Our target is a DUF6527 family protein from Gammaproteobacteria, or possibly one domain of it. The site is a patch of strands and loops, and the binder is a nanobody, numbered sequentially along its chain.

The target sequence: MSAFVAISPVLASASEGSVAFFCKGCDAPHIIHVGQGSGERWSFNGNYERPTFSPSVLVTWSPGRVCHSFIADGRIQYLDDSFHEIAGQTVDLARWAENWEAW

The starting nanobody: QVQLVESGGGSVQAGGSLRLSCAASGTTSSLFAMGWFRQAPGKEREGVAALTRRNGRTYYADSVKGRFTVSLDNAKNTVYLQMNSLKPEDTALYYCAANRLFSDELFDPEEYDYWGQGTQVTVSA

Predicted structure:
């Protein structure tokens, strides 16, 4: 289980070495491991207002139900293999407090 | 502060159907996910189906996809597992589970805070 603390309009902190953004397609946070540490690590441009992470983010909820995206300059580009209705679209990252904390 | 009570288990012939119910009571408004796990004799507890309450999305183990349907009745705070085309390998003790904090590992039993007592499902050949 993870606790989140907003650290920008679009990002929250998760565990050490991790940040989260809210995915409107999945209606849930996605966690990205950044910085130094064991395991897979993403590059982060250090811009908390308009983040870029690389490589792509892949979340597997269950077999055949994935959310696959690129996050650049504060926007999220969903790839066509994403399971939800906004697959293939590019939109601004959702504001964290208005989407996760308001629920 | 959440209680989960399962019902609907029983014995059925292969190819038959059963519907399990899990009534939730207590401080249920803060629950994130509810799901069904099962444990057959000599095996580890495994996730079967799960539902996230925020948006009603459903998730299934490969072994039950297309045969089982999980659903939620918000008015009754009750989650259901409709089990169709049952097979002998579905024989197990079925548990309802729920968690409060976010998790993206919906089929990991360690991510769930609340558990029902279990209801037995037996499918004969």
């Amino acid at each position: 289980m993870s606790a989140f603390v907003a650290i920008s309009p679009v990002l929250a902190s998760a565990s050490e070495g991790s940040v989260a953004f809210f995915c409107k397609g999945c209606d849930a946070p996605h966690i990205i491991h950044v910085g130094q540490g064991s395991g897979e690590r993403w590059s982060f441009n250090g811009n908390y207002e308009r983040p870029t992470f690389s490589p792509s983010v892949l979340v597997t909820w269950s077999p055949g139900r994935v959310c696959h995206s690129f996050i650049a300059d504060g926007r999220i580009q969903y790839l066509d293999d994403s399971f939800h209705e906004i697959a293939g679209q590019t939109v601004d990252l959702a504001r964290w407090a208005e989407n996760w904390e308001a629920w | 502060q959440v209680q989960l009570v399962e019902s609907g288990g029983g014995s059925v012939q292969a190819g038959g159907s059963l519907r399990l119910s899990c009534a939730a009571s207590g401080t249920t408004s803060s629950l994130f996910a509810m799901g069904w796990f099962r444990q057959a004799p000599g095996k580890e507890r495994e996730g079967v189906a799960a539902l996230t309450r925020r948006n009603g999305r459903t998730y299934y183990a490969d072994s039950v996809k297309g045969r089982f349907t999980v659903s939620l009745d918000n008015a009754k705070n009750t989650v259901y597992l409709q089990m169709n085309s049952l097979k002998p390998e579905d024989t197990a003790l079925y548990y309802c589970a729920a968690n409060r904090l976010f998790s993206d590992e919906l089929f990991d039993p360690e991510e769930y805070d609340y558990w029902g007592q279990g209801t037995q499902v037996t499918v004969s050949a």

At the outset, the binder's CDR2 meets the target around D27, while its CDR3 lies against target W61. All structures and binding outcomes here are computed, and none is measured. Each design mutates the running best, and its mutations are kept only if predicted binding improves.

## Design 1

Applied to the running best, Y59D + D113N is predicted to disfavor binding. Binder Y59, in CDR2, rests against target W61 and S62, whereas D113, in CDR3, has no lasting contact. The variant cannot be placed reliably. Losing the aromatic ring is a plausible cause, but the mutations are not separated.

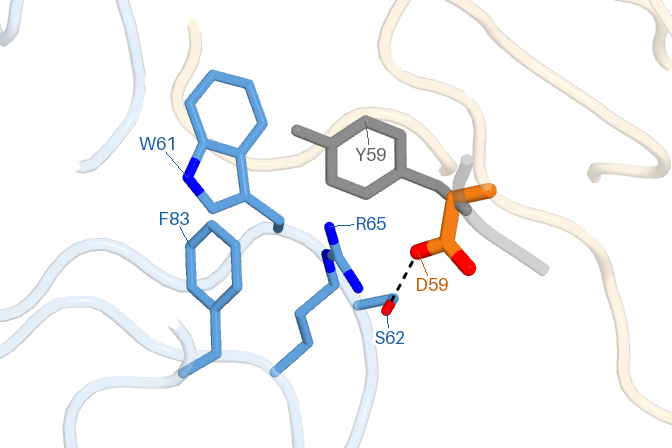
Y59D near target W61, S62, R65 and F83, with the old side chain gray, the new one orange and target residues blue. Each close-up shows one of several predicted models, with close polar atoms joined by dashes; the text goes by what most predictions agree on, which may be fewer bonds.

## Design 2

With R57L in place, predicted binding is weaker than for the running best. This CDR2 arginine hydrogen-bonds to the backbone of target G25 and C26 and leans on C26 and F83. Leucine removes a positive charge near target R65, but it offers less reach and no side-chain hydrogen bonds, which may explain its uncertain placement.

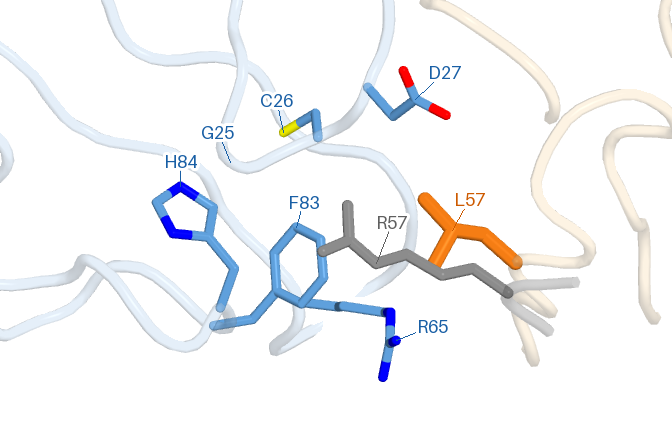
R57L near target G25, C26, D27, R65 and F83.

## Design 3

The binder with R54L is a weaker predicted hit than the running best. In CDR2, R54 forms a salt bridge with target D27, hydrogen-bonds to the backbone of D27 and N99, and touches F22, W100 and W103. Leucine cannot supply those polar interactions, and no dependable complex emerges.

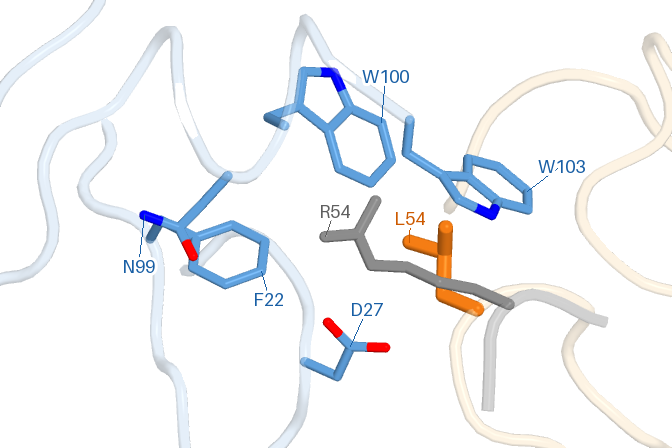
R54L overlaid on the earlier pose, with target F22, D27, N99, W100 and W103.

## Design 4

Predicted binding by the R54F + N55H variant trails that of the running best. Binder N55 hydrogen-bonds to target D27, so both CDR2 partners of that aspartate change together. The binding mode becomes uncertain, perhaps because rings cannot reproduce this polar arrangement.

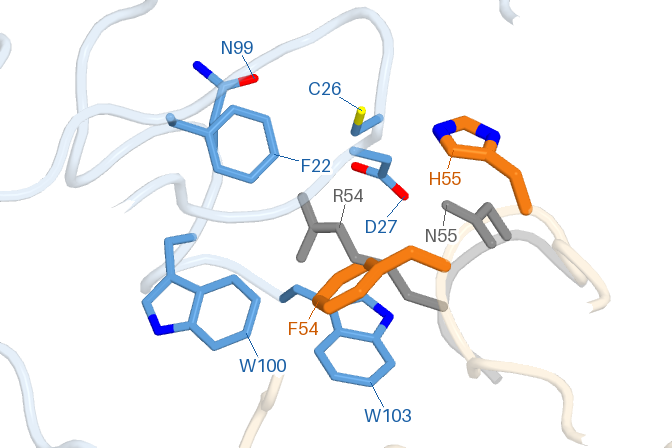
R54F + N55H overlaid on the earlier pose, with target C26, D27, W100 and W103.

## Design 5

Following R54Y + Y59W, we expect the target to be bound worse than by the running best. Tyrosine gives up the charge facing target D27, and tryptophan adds bulk beside target W61. Without a trustworthy structure, we cannot say which matters more.

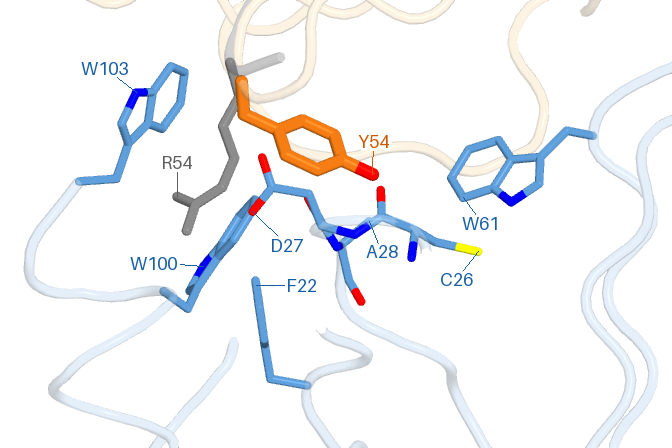
R54Y overlaid on the earlier pose, with target F22, D27, W100 and W103.

## Design 6

With the running best as the baseline, T58V + L106N lowers predicted affinity. Binder T58, in CDR2, only grazes target R65, while L106, in CDR3, sits against target W61. The variant's position is unresolved, though a polar amide would plausibly suit that tryptophan less well than leucine does.

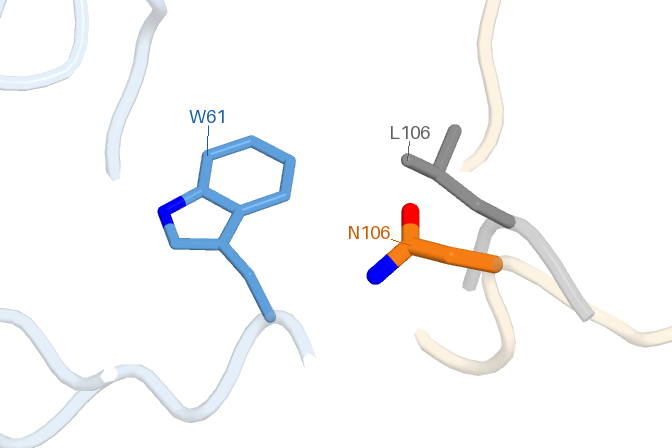
L106N overlaid on the earlier pose, with target W61.

## Design 7

Applied to the running best, L101R + L106F disfavors binding in the prediction. These CDR3 leucines touch target M1 and W61, respectively. One nonpolar contact is asked to accept a charge and the other a rigid ring. Either could be why the model settles on no clear arrangement.

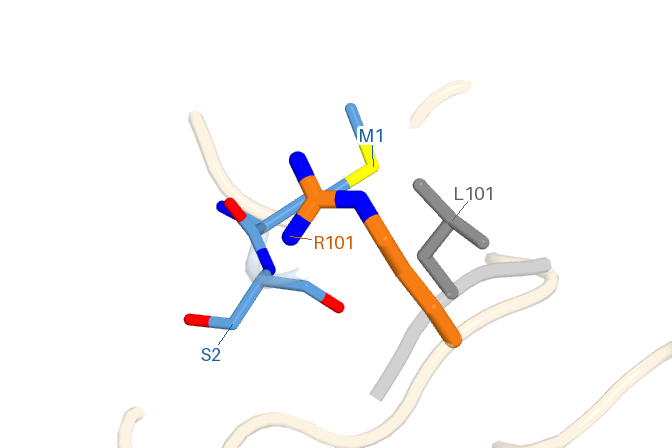
L101R overlaid on the earlier pose, with target M1 and S2.

## Design 8

With S30P in place, modelled binding is weaker than for the running best. This CDR1 serine has no consistent hold on the target, and the variant docks ambiguously. Contacts don't explain the result, although proline may constrain the loop's shape.

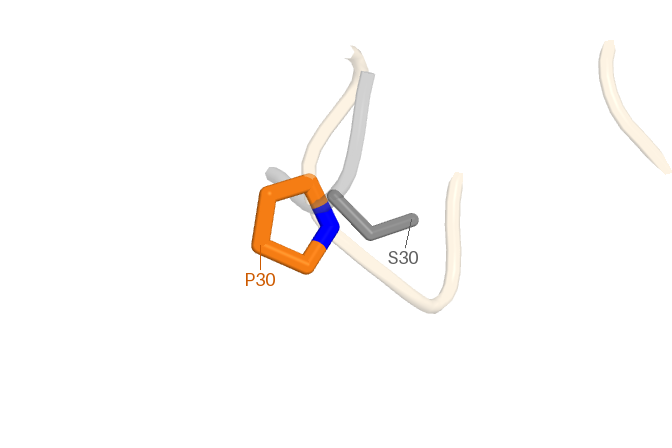
S30P overlaid on the earlier pose, with no target residue near enough to show.

## Design 9

The R53W binder is a weaker predicted hit than the running best. R53 lies in CDR2 but does not steadily engage the target, and the tryptophan variant has no reliable placement. Again, direct contacts offer no explanation.

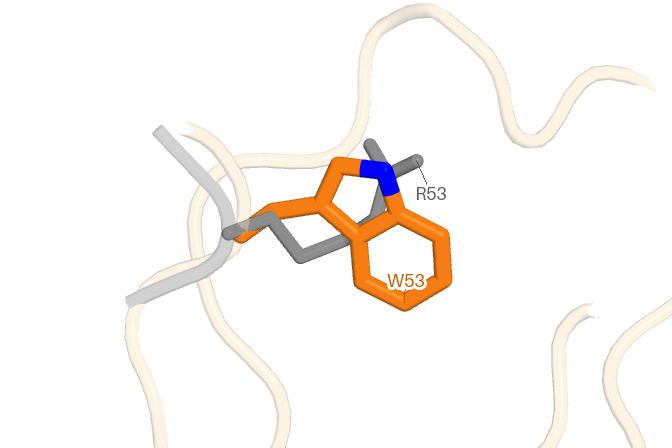
R53W overlaid on the earlier pose, with no target residue within drawing range.

## Design 10

Computed binding by the Y59Q + F102V variant trails that of the running best. Binder F102, in CDR3, nestles among target F4, P29, W61 and W100, and Y59 also touches W61. Removing both rings probably leaves this hydrophobic surface poorly covered, though the variant's structure is uncertain.

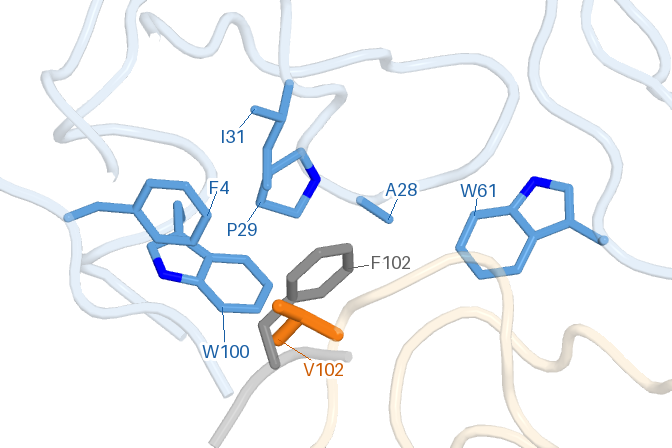
F102V overlaid on the earlier pose, with target F4, P29, W61 and W100.

## Design 11

Following T52L, the target is predicted to be bound far better than by the running best. The CDR2 threonine has no steady contact, but leucine reaches target W61, apparently supplying a nonpolar surface that suits the ring.

The surroundings adjust too. Binder N55 and D104 gain hydrogen bonds to the backbone of target D27 and I31, respectively, and F102 reaches target W103. Binder R54 loses its packing against target F22 and D27, along with its bond to the D27 backbone. We carry T52L forward.

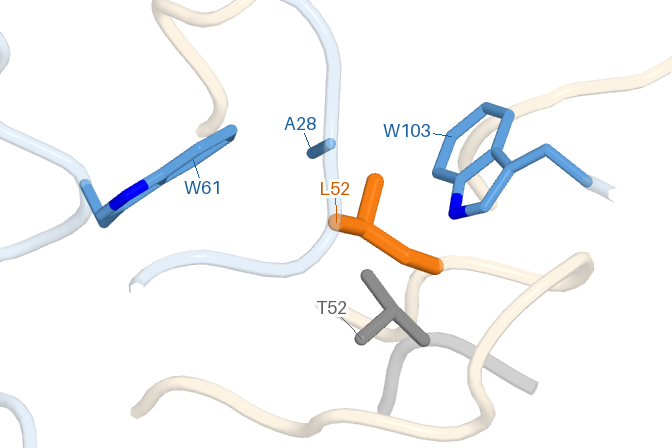
T52L near target A28, W61 and W103.

## Design 12

With this new running best as the baseline, Y59N sharply lowers predicted affinity. Binder Y59 now lies against target W61 and F83, and the asparagine variant cannot be placed with confidence. This lone mutation suggests that a small polar group is a poor substitute for a ring beside those aromatics.

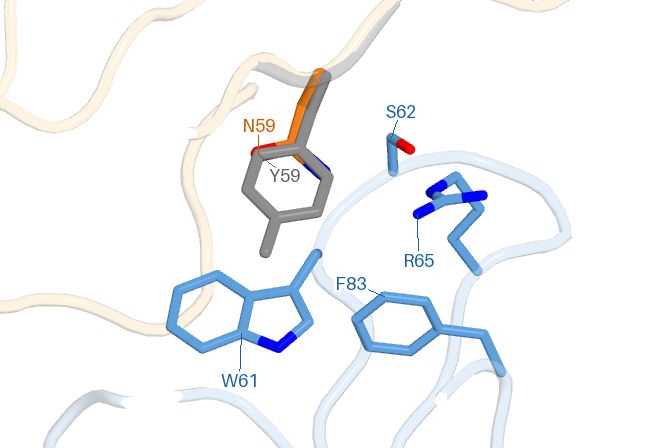
Y59N overlaid on the earlier pose, with target W61, S62, R65 and F83.

## Design 13

Applied to the running best, R54M + L106F is predicted to strongly disfavor binding. Binder R54 now rests on target W103, and L106 on W61. Methionine keeps a long chain but loses the charge, while phenylalanine adds bulk. The complex is poorly defined, and neither mutation can be singled out.

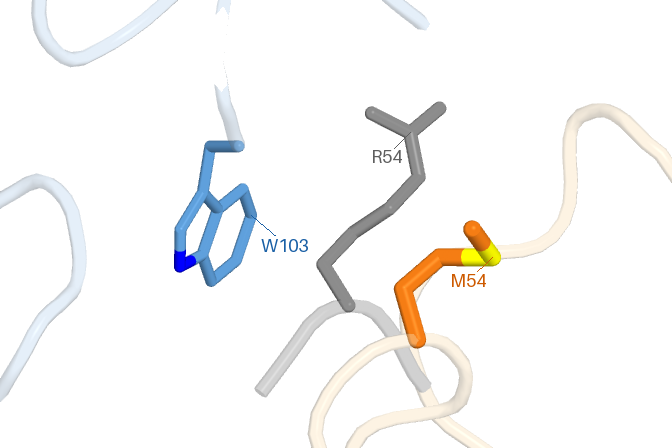
R54M overlaid on the earlier pose, with target W103.

## Design 14

With S103T + F107W in place, predicted binding is much weaker than for the running best. Locally, these CDR3 changes look attractive. Threonine meets target I31, where serine only brushes W61. Tryptophan keeps phenylalanine's contacts with target S62 and P63 and adds a hydrogen bond to the W61 backbone.

But the binder shifts. Its F32 trades target W100 for P29, its L101 gains F4 and I31, and its R57 loses the G25 backbone bond and packing against C26. The rearrangement may cost more than the new contacts repay.

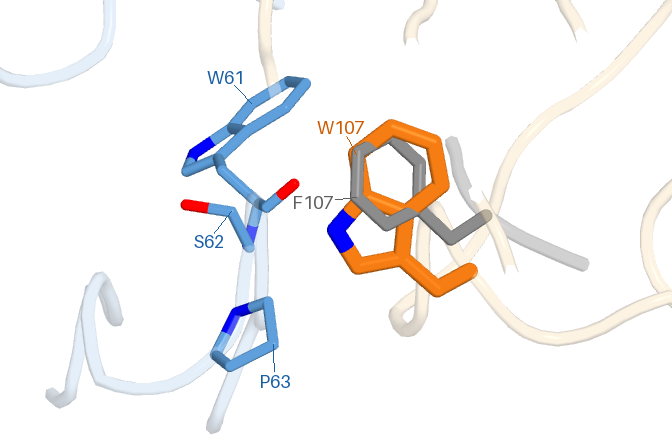
F107W near target W61, S62 and P63.

## Design 15

The binder with R57W + D104S is a stronger predicted hit than the running best. At binder position 57, hydrogen bonds to the target's G25 and C26 backbone give way to a broad ring against C26, D27 and F83. That breadth may be what leucine lacked. In CDR3, D104 gives up its contacts with target I31, V59 and W61, and serine bonds backbone to backbone with target T60.

The binder shifts here too. Its L52 reaches target W103 and its R54 bonds to the A102 backbone, while its F102 leaves target F4 and P29. Both mutations go forward alongside T52L, and we cannot divide the credit.

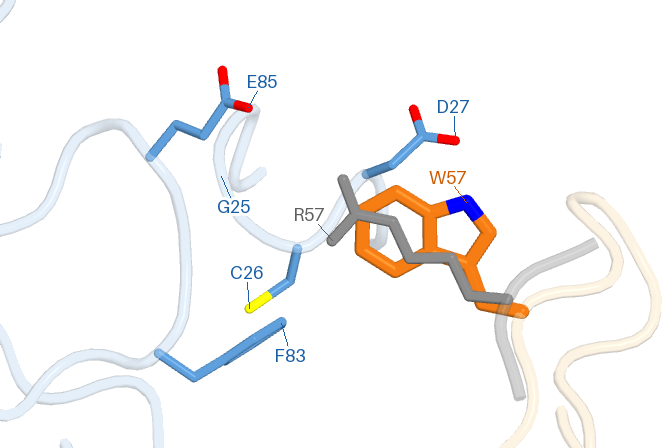
R57W near target G25, C26, D27 and F83.

## Design 16

Predicted binding by the F102Y + S104E variant falls far behind that of the running best. Binder F102 sits against target V59 and W61, and S104 pairs with the T60 backbone. An added hydroxyl or a longer, charged side chain might disrupt this close approach, but no credible structure tells us which.

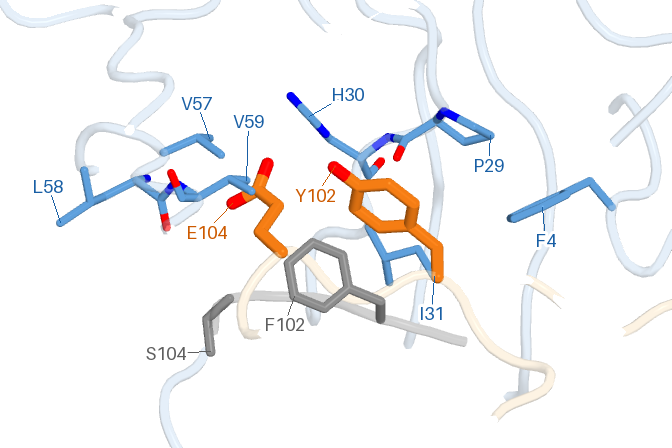
F102Y + S104E overlaid on the earlier pose, with target F4, P29, I31 and V59.

## Design 17

Following Y59D, we expect the target to be bound far worse than by the running best. Aspartate gains hydrogen bonds with target S62 and a salt bridge with R65, but gives up tyrosine's contact with W61. Binder N55 and W57 also lose interactions with target D27, and L101 leaves I31. Even well-matched polar contacts apparently cannot make up for the ring.

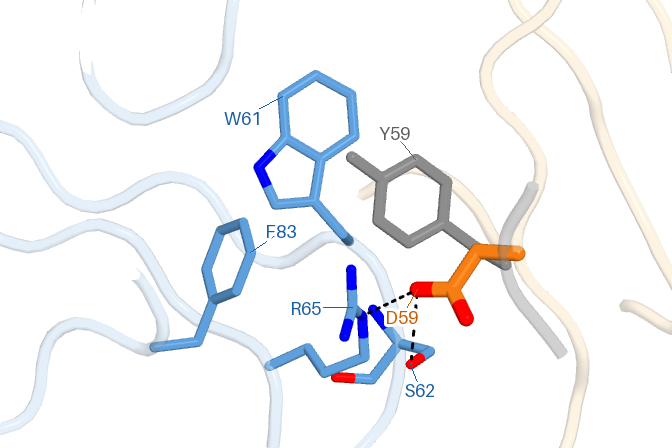
Y59D near target W61, S62, R65 and F83.

## Design 18

With the running best as the baseline, R54Y greatly lowers predicted affinity. Arginine touches target A102 and W103 and hydrogen-bonds to the A102 backbone. Tyrosine meets target W100 and W103 but loses that bond. Binder F32 and L52 also lose W103, and N55 loses its bond to the D27 backbone. Arginine's flexible reach and polar tip may help organize this whole corner.

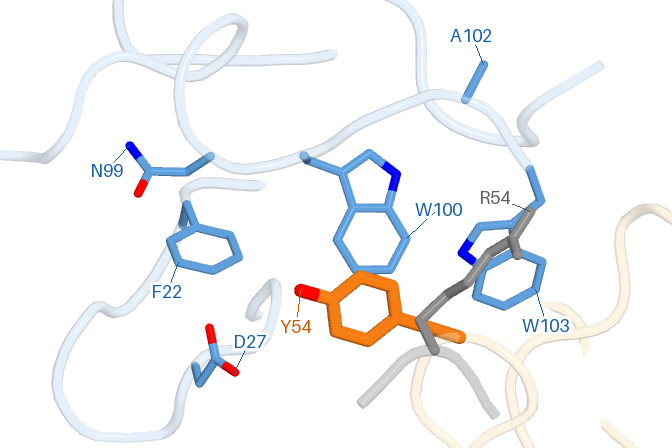
R54Y near target D27, W100, A102 and W103.

## What this target wants

The overall best is design 15, carrying T52L + R57W + D104S. It has a confidently modelled interface and far better predicted binding than the start.

Its sequence: QVQLVESGGGSVQAGGSLRLSCAASGTTSSLFAMGWFRQAPGKEREGVAALLRRNGWTYYADSVKGRFTVSLDNAKNTVYLQMNSLKPEDTALYYCAANRLFSSELFDPEEYDYWGQGTQVTVSA

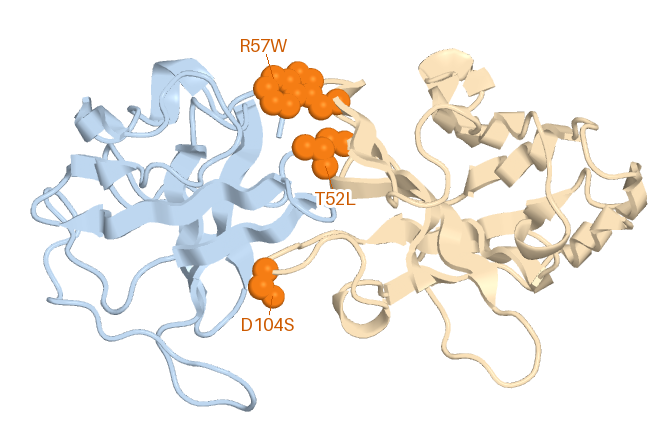
The final complex, with the target pale blue, the binder pale orange and side chains that differ from the start as orange spheres.

Above all, the predictions favor nonpolar coverage of target W61, supplied by binder F32, L52, Y59, F102 and L106. Leucine at 52, which also reaches target W103, is the clearest individual gain. Tyrosine is favored at 59, and phenylalanine at 102 and leucine at 106 are worth keeping, though their replacements come only in pairs.

In CDR2, the predictions favor arginine at 54, against target A102 and W103, with N55 hydrogen-bonding to target D27. Tryptophan at 57 covers target C26, D27 and F83, and is favored together with a small serine at 104. In CDR3, S104 and L106 pair with the target's T60 backbone, L101 and S103 meet target I31, and F107 rests on target S62 and P63.

The predictions argue against hydrophobic or aromatic replacements at binder position 54, small polar residues at 59, leucine at 57, proline at 30 and tryptophan at 53. They favor a new contact when the rest of the interface can accommodate it, and an extra hydrogen bond or salt bridge is not enough on its own.